# Shaping a nanobody against a polymorphic toxin domain

The target is a polymorphic toxin type 30 domain-containing protein.

Target sequence: MRALKPDPNGGAQKGIEYKRKDPETGNTVRLRVHDKDGTAPEGSNAANGDVYRISIGGRYQDEAGNLYHRQVHNPNSPNYNAAAANRTHIPWPSQHPLPY

Starting nanobody: QVQLVESGGGSVQAGGSLRLSCAASGRTDDIVFMAWFRQAPGKERENVAVIIWDGDRPYYAESVKGRFTISRDNAKNTVYLQMNSLKPEDTAVYYCAAASFESLVRGRGDLYGYWGQGTQVTVSS

Here is the predicted structure of the unmutated complex.
């Protein structure tokens, strides 16, 4: 685990990264936790507070486990999807009520 | 398989301190991060503090910043919550939770796959 390196494209600049190779699939799994990003789109999770992101094999995961292309956040990409990009930035810390 | 056992709860007067412990056993090498949650009667459970395994930056809920400290003892596979300047509003059952590598790859809203049974903290005015 290591501190995030500054994003040369102006994204979130402070946070922590955890990285491990999944021995069953060979995919690299990353957890990134970073501070509120004032440059993120207004109303987004990243603009509103701290978030975490999970990536598996280079694709970003939302809370439901769906995987999205690494360029999902890039408006210049054919893979762009603003709603999915927002869902892959999950509010940190995650809140989960106990089941009965 | 990870088992979590909390201890250290009890009753204290406002302004006092308590230290909670959460001992992890089993496949502890698979733990990515651990958290403390609390639930007061009639309220939803809320996250209080999070520590990432091997991380240098814990996270705290605003209501406890500056008063609570989460830490880890690597030799004992134990996470602590030092609670200082306690207020009656801190009265709750406190739960330890762990997120494993398996939990991360599963996704499905169950980030914290392992929970302790809880320990009662009561702060009287």
């Amino acid at each position: 685990m290591r501190a995030l390196k500054p994003d040369p494209n102006g994204g979130a600049q402070k946070g922590i990264e955890y990285k491990r190779k999944d021995p069953e699939t060979g995919n690299t799994v990353r957890l990134r936790v970073h501070d509120k990003d004032g440059t993120a789109p207004e109303g987004s999770n990243a603009a509103n507070g701290d978030v975490y992101r999970i990536s598996i094999g280079g694709r970003y995961q939302d809370e439901a486990g769906n995987l999205y292309h690494r360029q999902v956040h890039n408006p210049n990409s054919p893979n762009y999807n603003a709603a999915a990009a927002n869902r892959t930035h999950i509010p940190w810390p995650s809140q989960h009520p106990l089941p009965y | 398989q990870v088992q979590l056992v909390e201890s250290g709860g009890g009753s204290v007067q406002a302004g006092g301190s308590l230290r909670l412990s959460c001992a992890a056993s089993g496949r502890t090498d698979d733990i990515v991060f651990m958290a403390w949650f609390r639930q007061a009667p009639g309220k939803e459970r809320e996250n209080v503090a999070v520590i990432i395994w091997d991380g240098d930056r814990p996270y705290y809920a605003e209501s406890v910043k500056g008063r609570f400290t989460i830490s880890r003892d690597n030799a004992k596979n134990t996470v602590y919550l030092q609670m200082n300047s306690l207020k009656p509003e801190d009265t709750a059952v406190y739960y330890c939770a762990a997120a494993s590598f398996e939990s991360l790859v599963r996704g499905r809203g169950d980030l914290y796959g392992y929970w302790g049974q809880g320990t009662q903290v009561t702060v009287s005015s």

All structures and binding outcomes here are computed, not measured.

## Nonpolar and aromatic contacts of the three CDRs

The first variant, I52L in CDR2, leaves predicted affinity about level, so the starting design remains the baseline. Ile52 rests against the target's Met1, Ile16, Val33 and Trp92. Leucine, equal in size but branched differently, keeps only Ile16 and Trp92, suggesting some freedom of shape here.

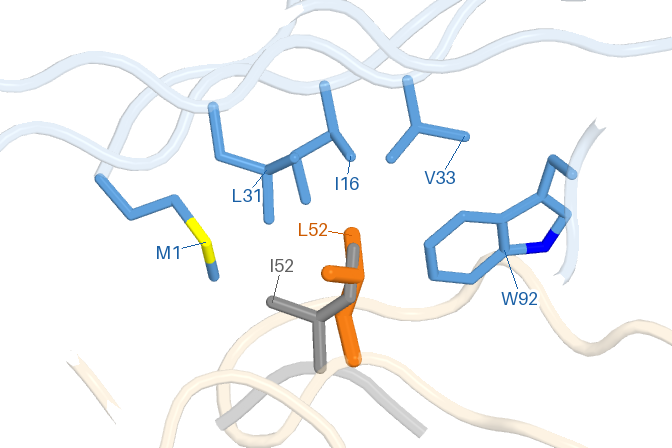
I52L is shown with the old side chain gray, the new one orange, and target residues including Ile16, Val33 and Trp92 blue. Dashes in these pictures mark polar contacts in a single prediction; the text goes by what most predictions agree on, which may be fewer bonds.

F33W/F101W is predicted to improve binding and becomes the baseline. In a shifted pose, CDR1's Trp33 keeps target Trp92 and trades target Leu31 for Tyr52. CDR3's Trp101 keeps target Arg20 and exchanges Asp22 and Val29 for Tyr18 and Leu31. The broader rings may cover these strands better, but neither replacement can be credited alone.

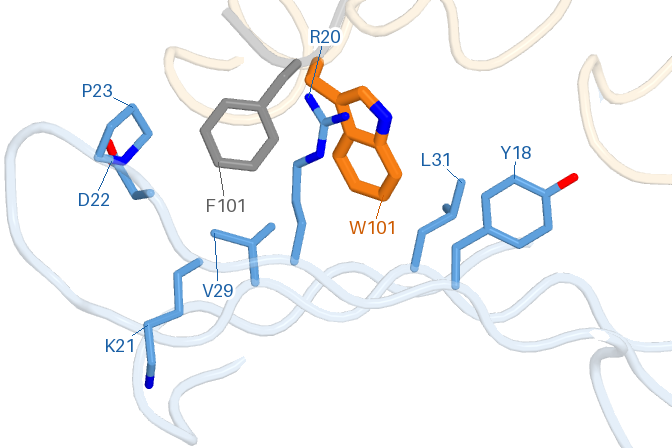
F101W appears with target Tyr18, Arg20, Asp22, Val29 and Leu31.

With D54L in CDR2, predicted affinity holds steady, and the baseline stands. Both side chains lie against target Tyr18, so the more hydrophobic leucine finds no new partner.

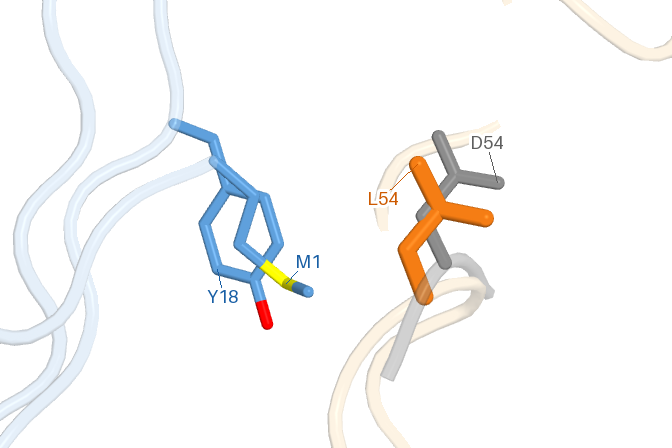
D54L is drawn beside target Met1 and Tyr18.

Y59D, also in CDR2, is predicted to impair binding and is dropped. Tyr59 covers target Trp92 and Pro93, whereas aspartate meets Pro97 in a shifted pose, and binder Val50 loses Trp92 too. A short, charged side chain probably suits this nonpolar patch poorly.

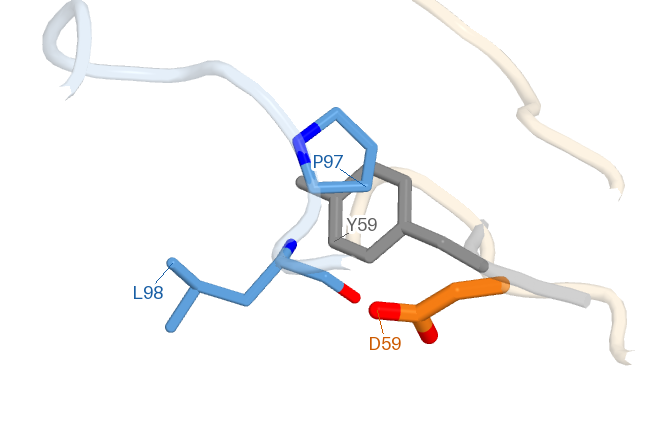
Y59D is shown with target Pro97 and Leu98, the old binder overlaid on the new pose.

## The far end of CDR3, with CDR1 and CDR2

R108K makes little difference to predicted affinity and is not kept. Arg108 leans on target Glu63, and their backbones share a hydrogen bond. Lysine has no lasting contact, so that interaction appears dispensable.

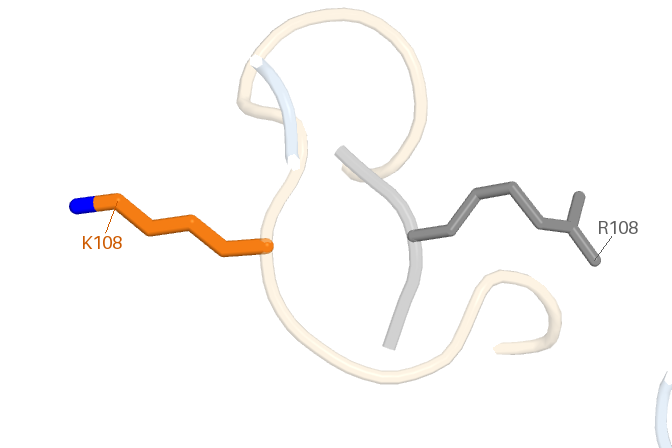
R108K is shown with the old binder overlaid on the new pose and no target residue near enough to draw.

Predicted affinity falls with D29N/Y112T, and both are discarded. CDR1 position 29 loses its backbone hydrogen bond to target Arg20, while Thr112 only grazes target Pro99, where tyrosine had no stable partner. Binder Arg57 also leaves target Trp92. These losses may explain the decline, though the replacements cannot be separated.

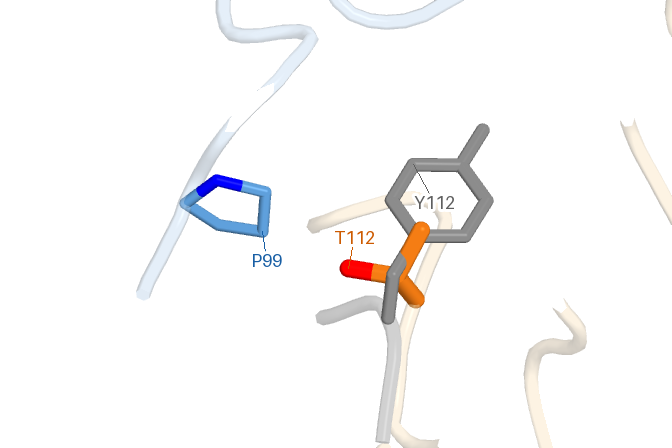
Y112T appears beside target Pro99.

L111P raises predicted affinity and joins the baseline. Leucine only brushes target Ser94, and proline only brushes target Tyr52, so direct contact explains little. The pose shifts, bringing binder Asn47, Tyr59 and Trp101 against target Pro93, Asp50 and Lys19, respectively, while some other contacts lapse. Proline restricts the backbone and may hold CDR3 in a more favorable shape.

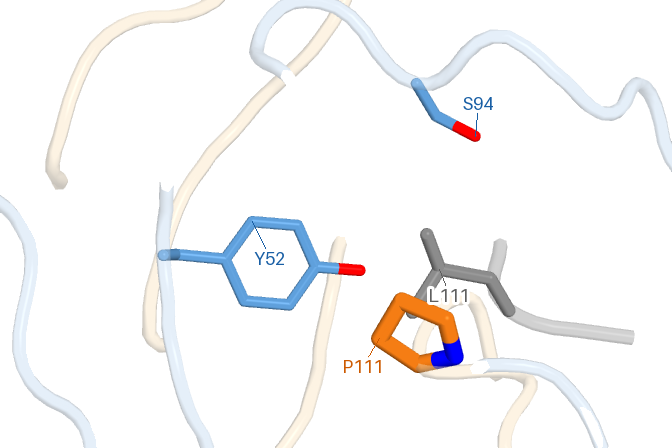
L111P is drawn with target Tyr52 and Ser94.

W33F/I52L/V105L/D110N is predicted to improve binding, and all four replacements carry forward. The restored Phe33 keeps target Leu31 and Trp92 but loses target Tyr52. Binder Leu52 meets target Tyr18 and Trp92 just as isoleucine does, and position 110 stays unengaged. The longer Leu105 retains target Val29 and reaches Asp22, while binder Arg108 gains a backbone hydrogen bond with target Gly65. The added reach may help, but no variant isolates it.

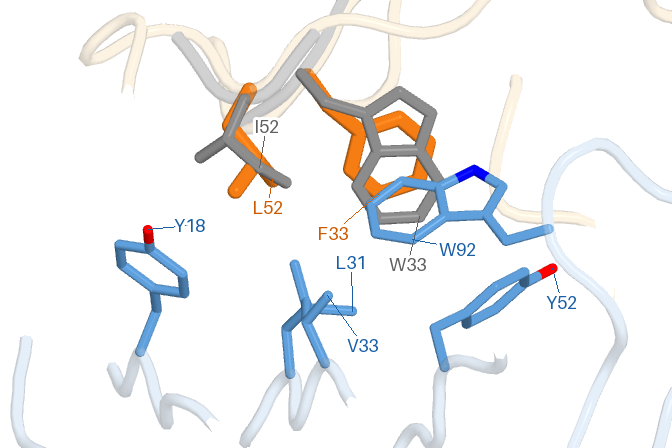
I52L and W33F are shown among target Tyr18, Leu31, Val33, Tyr52 and Trp92.

With D29N/D30L/V50L/P111M, predicted affinity falls sharply, and the baseline is retained. Asn29 gains a backbone hydrogen bond to target Arg20, but Leu30 cannot replace Asp30's salt bridge to it. Binder position 50 moves from target Trp92 and Pro93 to His96 and Pro99, while Met111 settles on target Tyr52, Trp92 and Pro93. The lost charge pair may matter, but the whole pose differs and no single cause can be assigned.

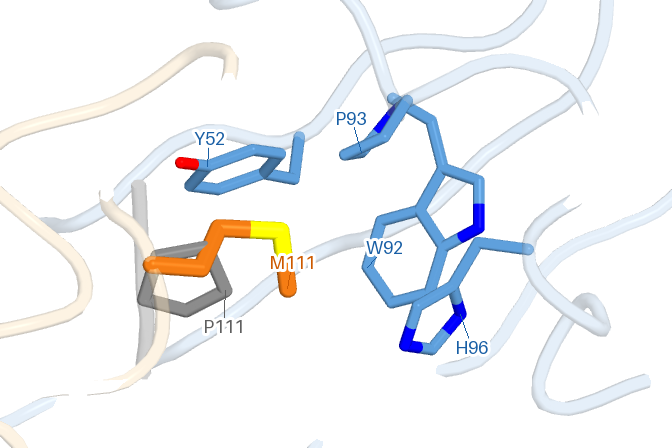
P111M appears with target Tyr52, Trp92, Pro93 and His96, the old binder overlaid on the new pose.

## The strands around target Tyr18 and Tyr52

D54L, tried on the present baseline, is predicted to impair binding and is set aside. Asp54 skims target Met1 and Tyr18, while leucine sits more fully against Tyr18, so the contacts do not explain the loss. Since this replacement was neutral earlier, its effect seems to depend on the surrounding design.

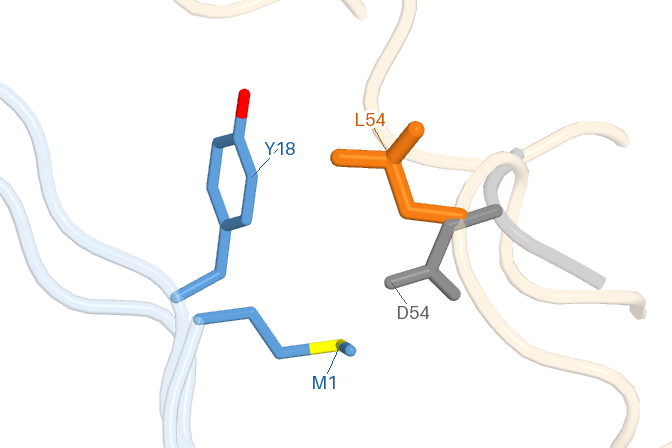
D54L is shown near target Met1 and Tyr18.

P111F brings a large fall in predicted affinity, so proline stays. The new ring presses against target Tyr52 and Ser94, but the pose shifts: binder Asn47 loses target Pro93, and binder Tyr59 loses target Val33 and Asp50. Hydrophobic bulk, or the loss of proline's constraint, may buy local contact at the expense of the wider fit.

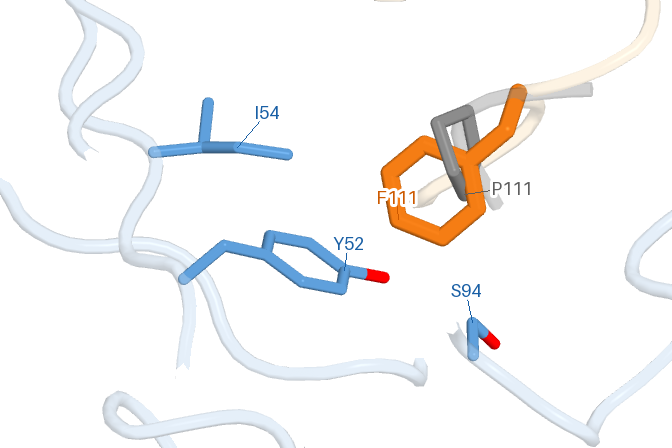
P111F is drawn with target Tyr52, Ile54 and Ser94.

W53F/W101F/L105I/P111F is predicted to impair binding severely and is dropped. Position 53 has no stable contact either way. Phe101 trades target Lys19 for Leu31, Ile105 trades target Asp22 for Ile56, and Phe111 meets target Tyr52 and His96. As the pose shifts, CDR3 loses backbone hydrogen bonds to target Gln61 and Gly65. P111F alone could account for the outcome, leaving the other replacements hard to judge.

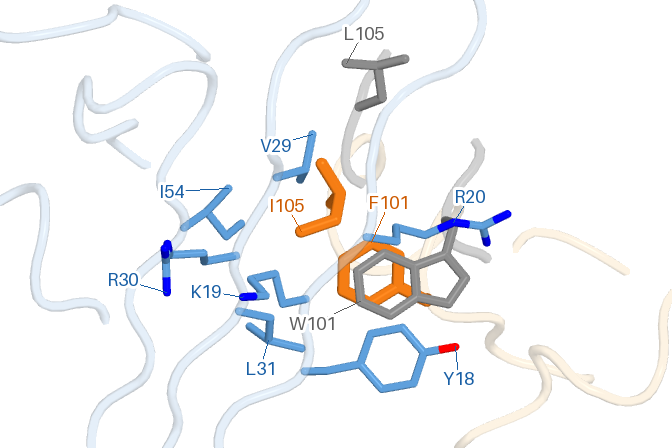
W101F and L105I appear with target Tyr18, Lys19, Arg20, Val29 and Leu31.

## Polar contacts of CDR2 and CDR3

Predicted affinity rises with Y59N, which enters the baseline. Asparagine gives up tyrosine's contacts with target Val33 and Asp50, but stays against Trp92 and Pro93 and hydrogen-bonds to the Trp92 backbone. Binder Arg57 gains a backbone hydrogen bond to that tryptophan, and binder Asp54 a hydrogen bond to target Tyr18. Unlike the aspartate tried earlier, the amide is neutral and can donate a hydrogen bond, which may explain their opposite outcomes.

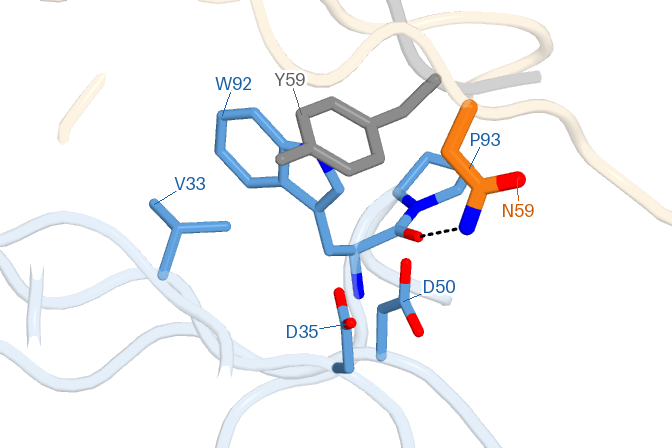
Y59N is shown with target Val33, Asp50, Trp92 and Pro93.

F33I/R57H/R106N/P111H leaves predicted affinity about the same and is not adopted. Ile33 preserves contact with target Leu31 and Trp92. His57 loses the salt bridge to target Asp35 but hydrogen-bonds to Asp50, and Asn106 forfeits salt bridges to target Asp22 and Glu24. His111 adds hydrogen bonds to target Tyr52, Gln61 and the Asp62 backbone. Gains may offset losses, and a polar ring at 111 seems tolerable in this company.

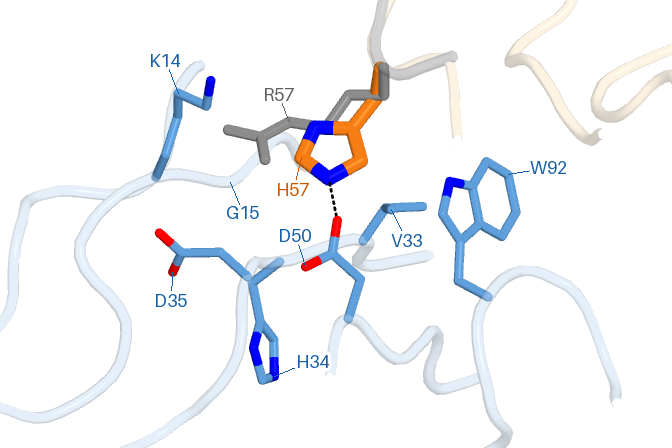
R57H is drawn among target Val33, Asp35, Asp50 and Trp92.

Predicted binding is essentially unchanged by R108G, so the baseline stands. The backbone hydrogen bond with target Gly65 gives way to glancing contacts with Gln61 and Glu63 through Gly65. As with lysine, the result suggests that the arginine contributes little.

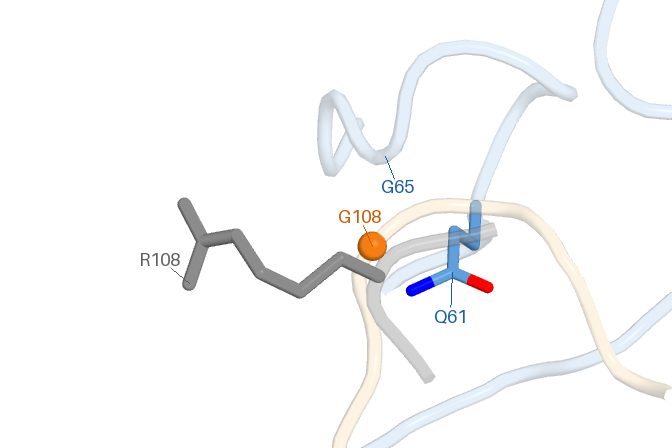
R108G appears beside target Gln61 and Gly65.

N59I/R106K lowers predicted affinity and is rejected. Ile59 contacts target Asp50, Trp92 and Pro93, but its side chain cannot hydrogen-bond. The bonds from binder Asp54 to target Tyr18 and binder Arg57 to target Trp92 also vanish, although Arg57 gains a salt bridge to target Asp50. Lys106, despite its charge, holds neither target Asp22 nor Glu24. Either replacement could be responsible.

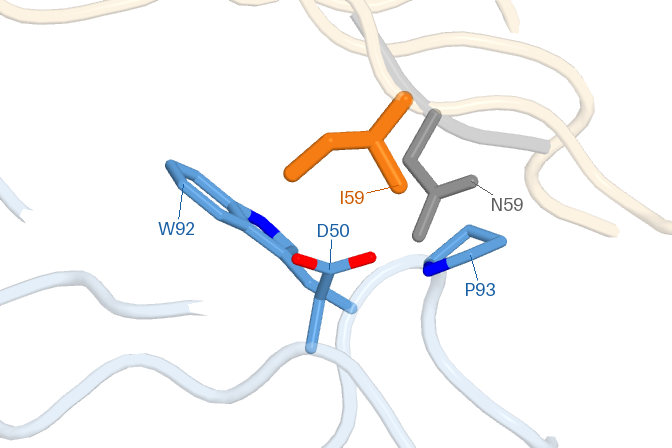
N59I is shown with target Asp50, Trp92 and Pro93.

## The whole interface

The best design carries I52L/Y59N/F101W/V105L/D110N/L111P. Its predicted binding is far better than that of the starting nanobody, and its interface is modelled with confidence.

Final sequence: QVQLVESGGGSVQAGGSLRLSCAASGRTDDIVFMAWFRQAPGKERENVAVILWDGDRPNYAESVKGRFTISRDNAKNTVYLQMNSLKPEDTAVYYCAAASWESLLRGRGNPYGYWGQGTQVTVSS

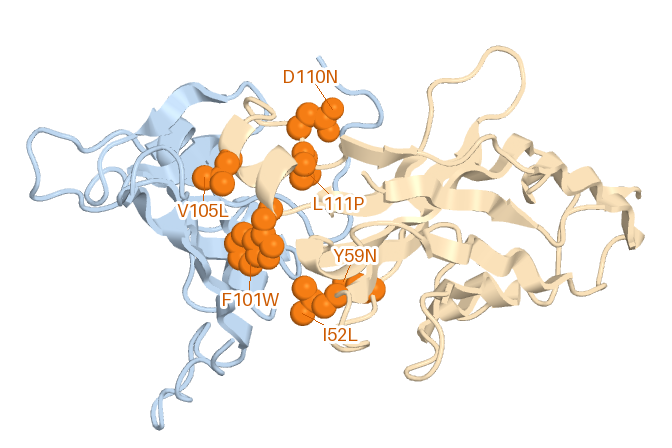
The final complex shows the target in pale blue and the binder in pale orange, with side chains that differ from the start as orange spheres.

The predictions favor nonpolar cover for target Trp92 from binder Phe33, Val50 and Leu52, alongside a neutral hydrogen-bonding amide at 59. On the target's strands, they favor Trp101 across Tyr18, Lys19, Arg20 and Val29, with aliphatic Leu104 and Leu105 nearby, although the replacements at 101 and 105 were only tested in combinations.

The favored design also pairs binder Asp30 with target Arg20, binder Arg57 with target Asp35, and binder Arg106 with target Asp22 and Glu24, though no variant isolates these salt bridges. Proline is preferred at binder position 111, probably for loop shape, while 108 tolerates lysine or glycine. The predictions argue against aspartate at 59, leucine at 54 and especially phenylalanine at 111, where added local contact comes with a poorer overall fit.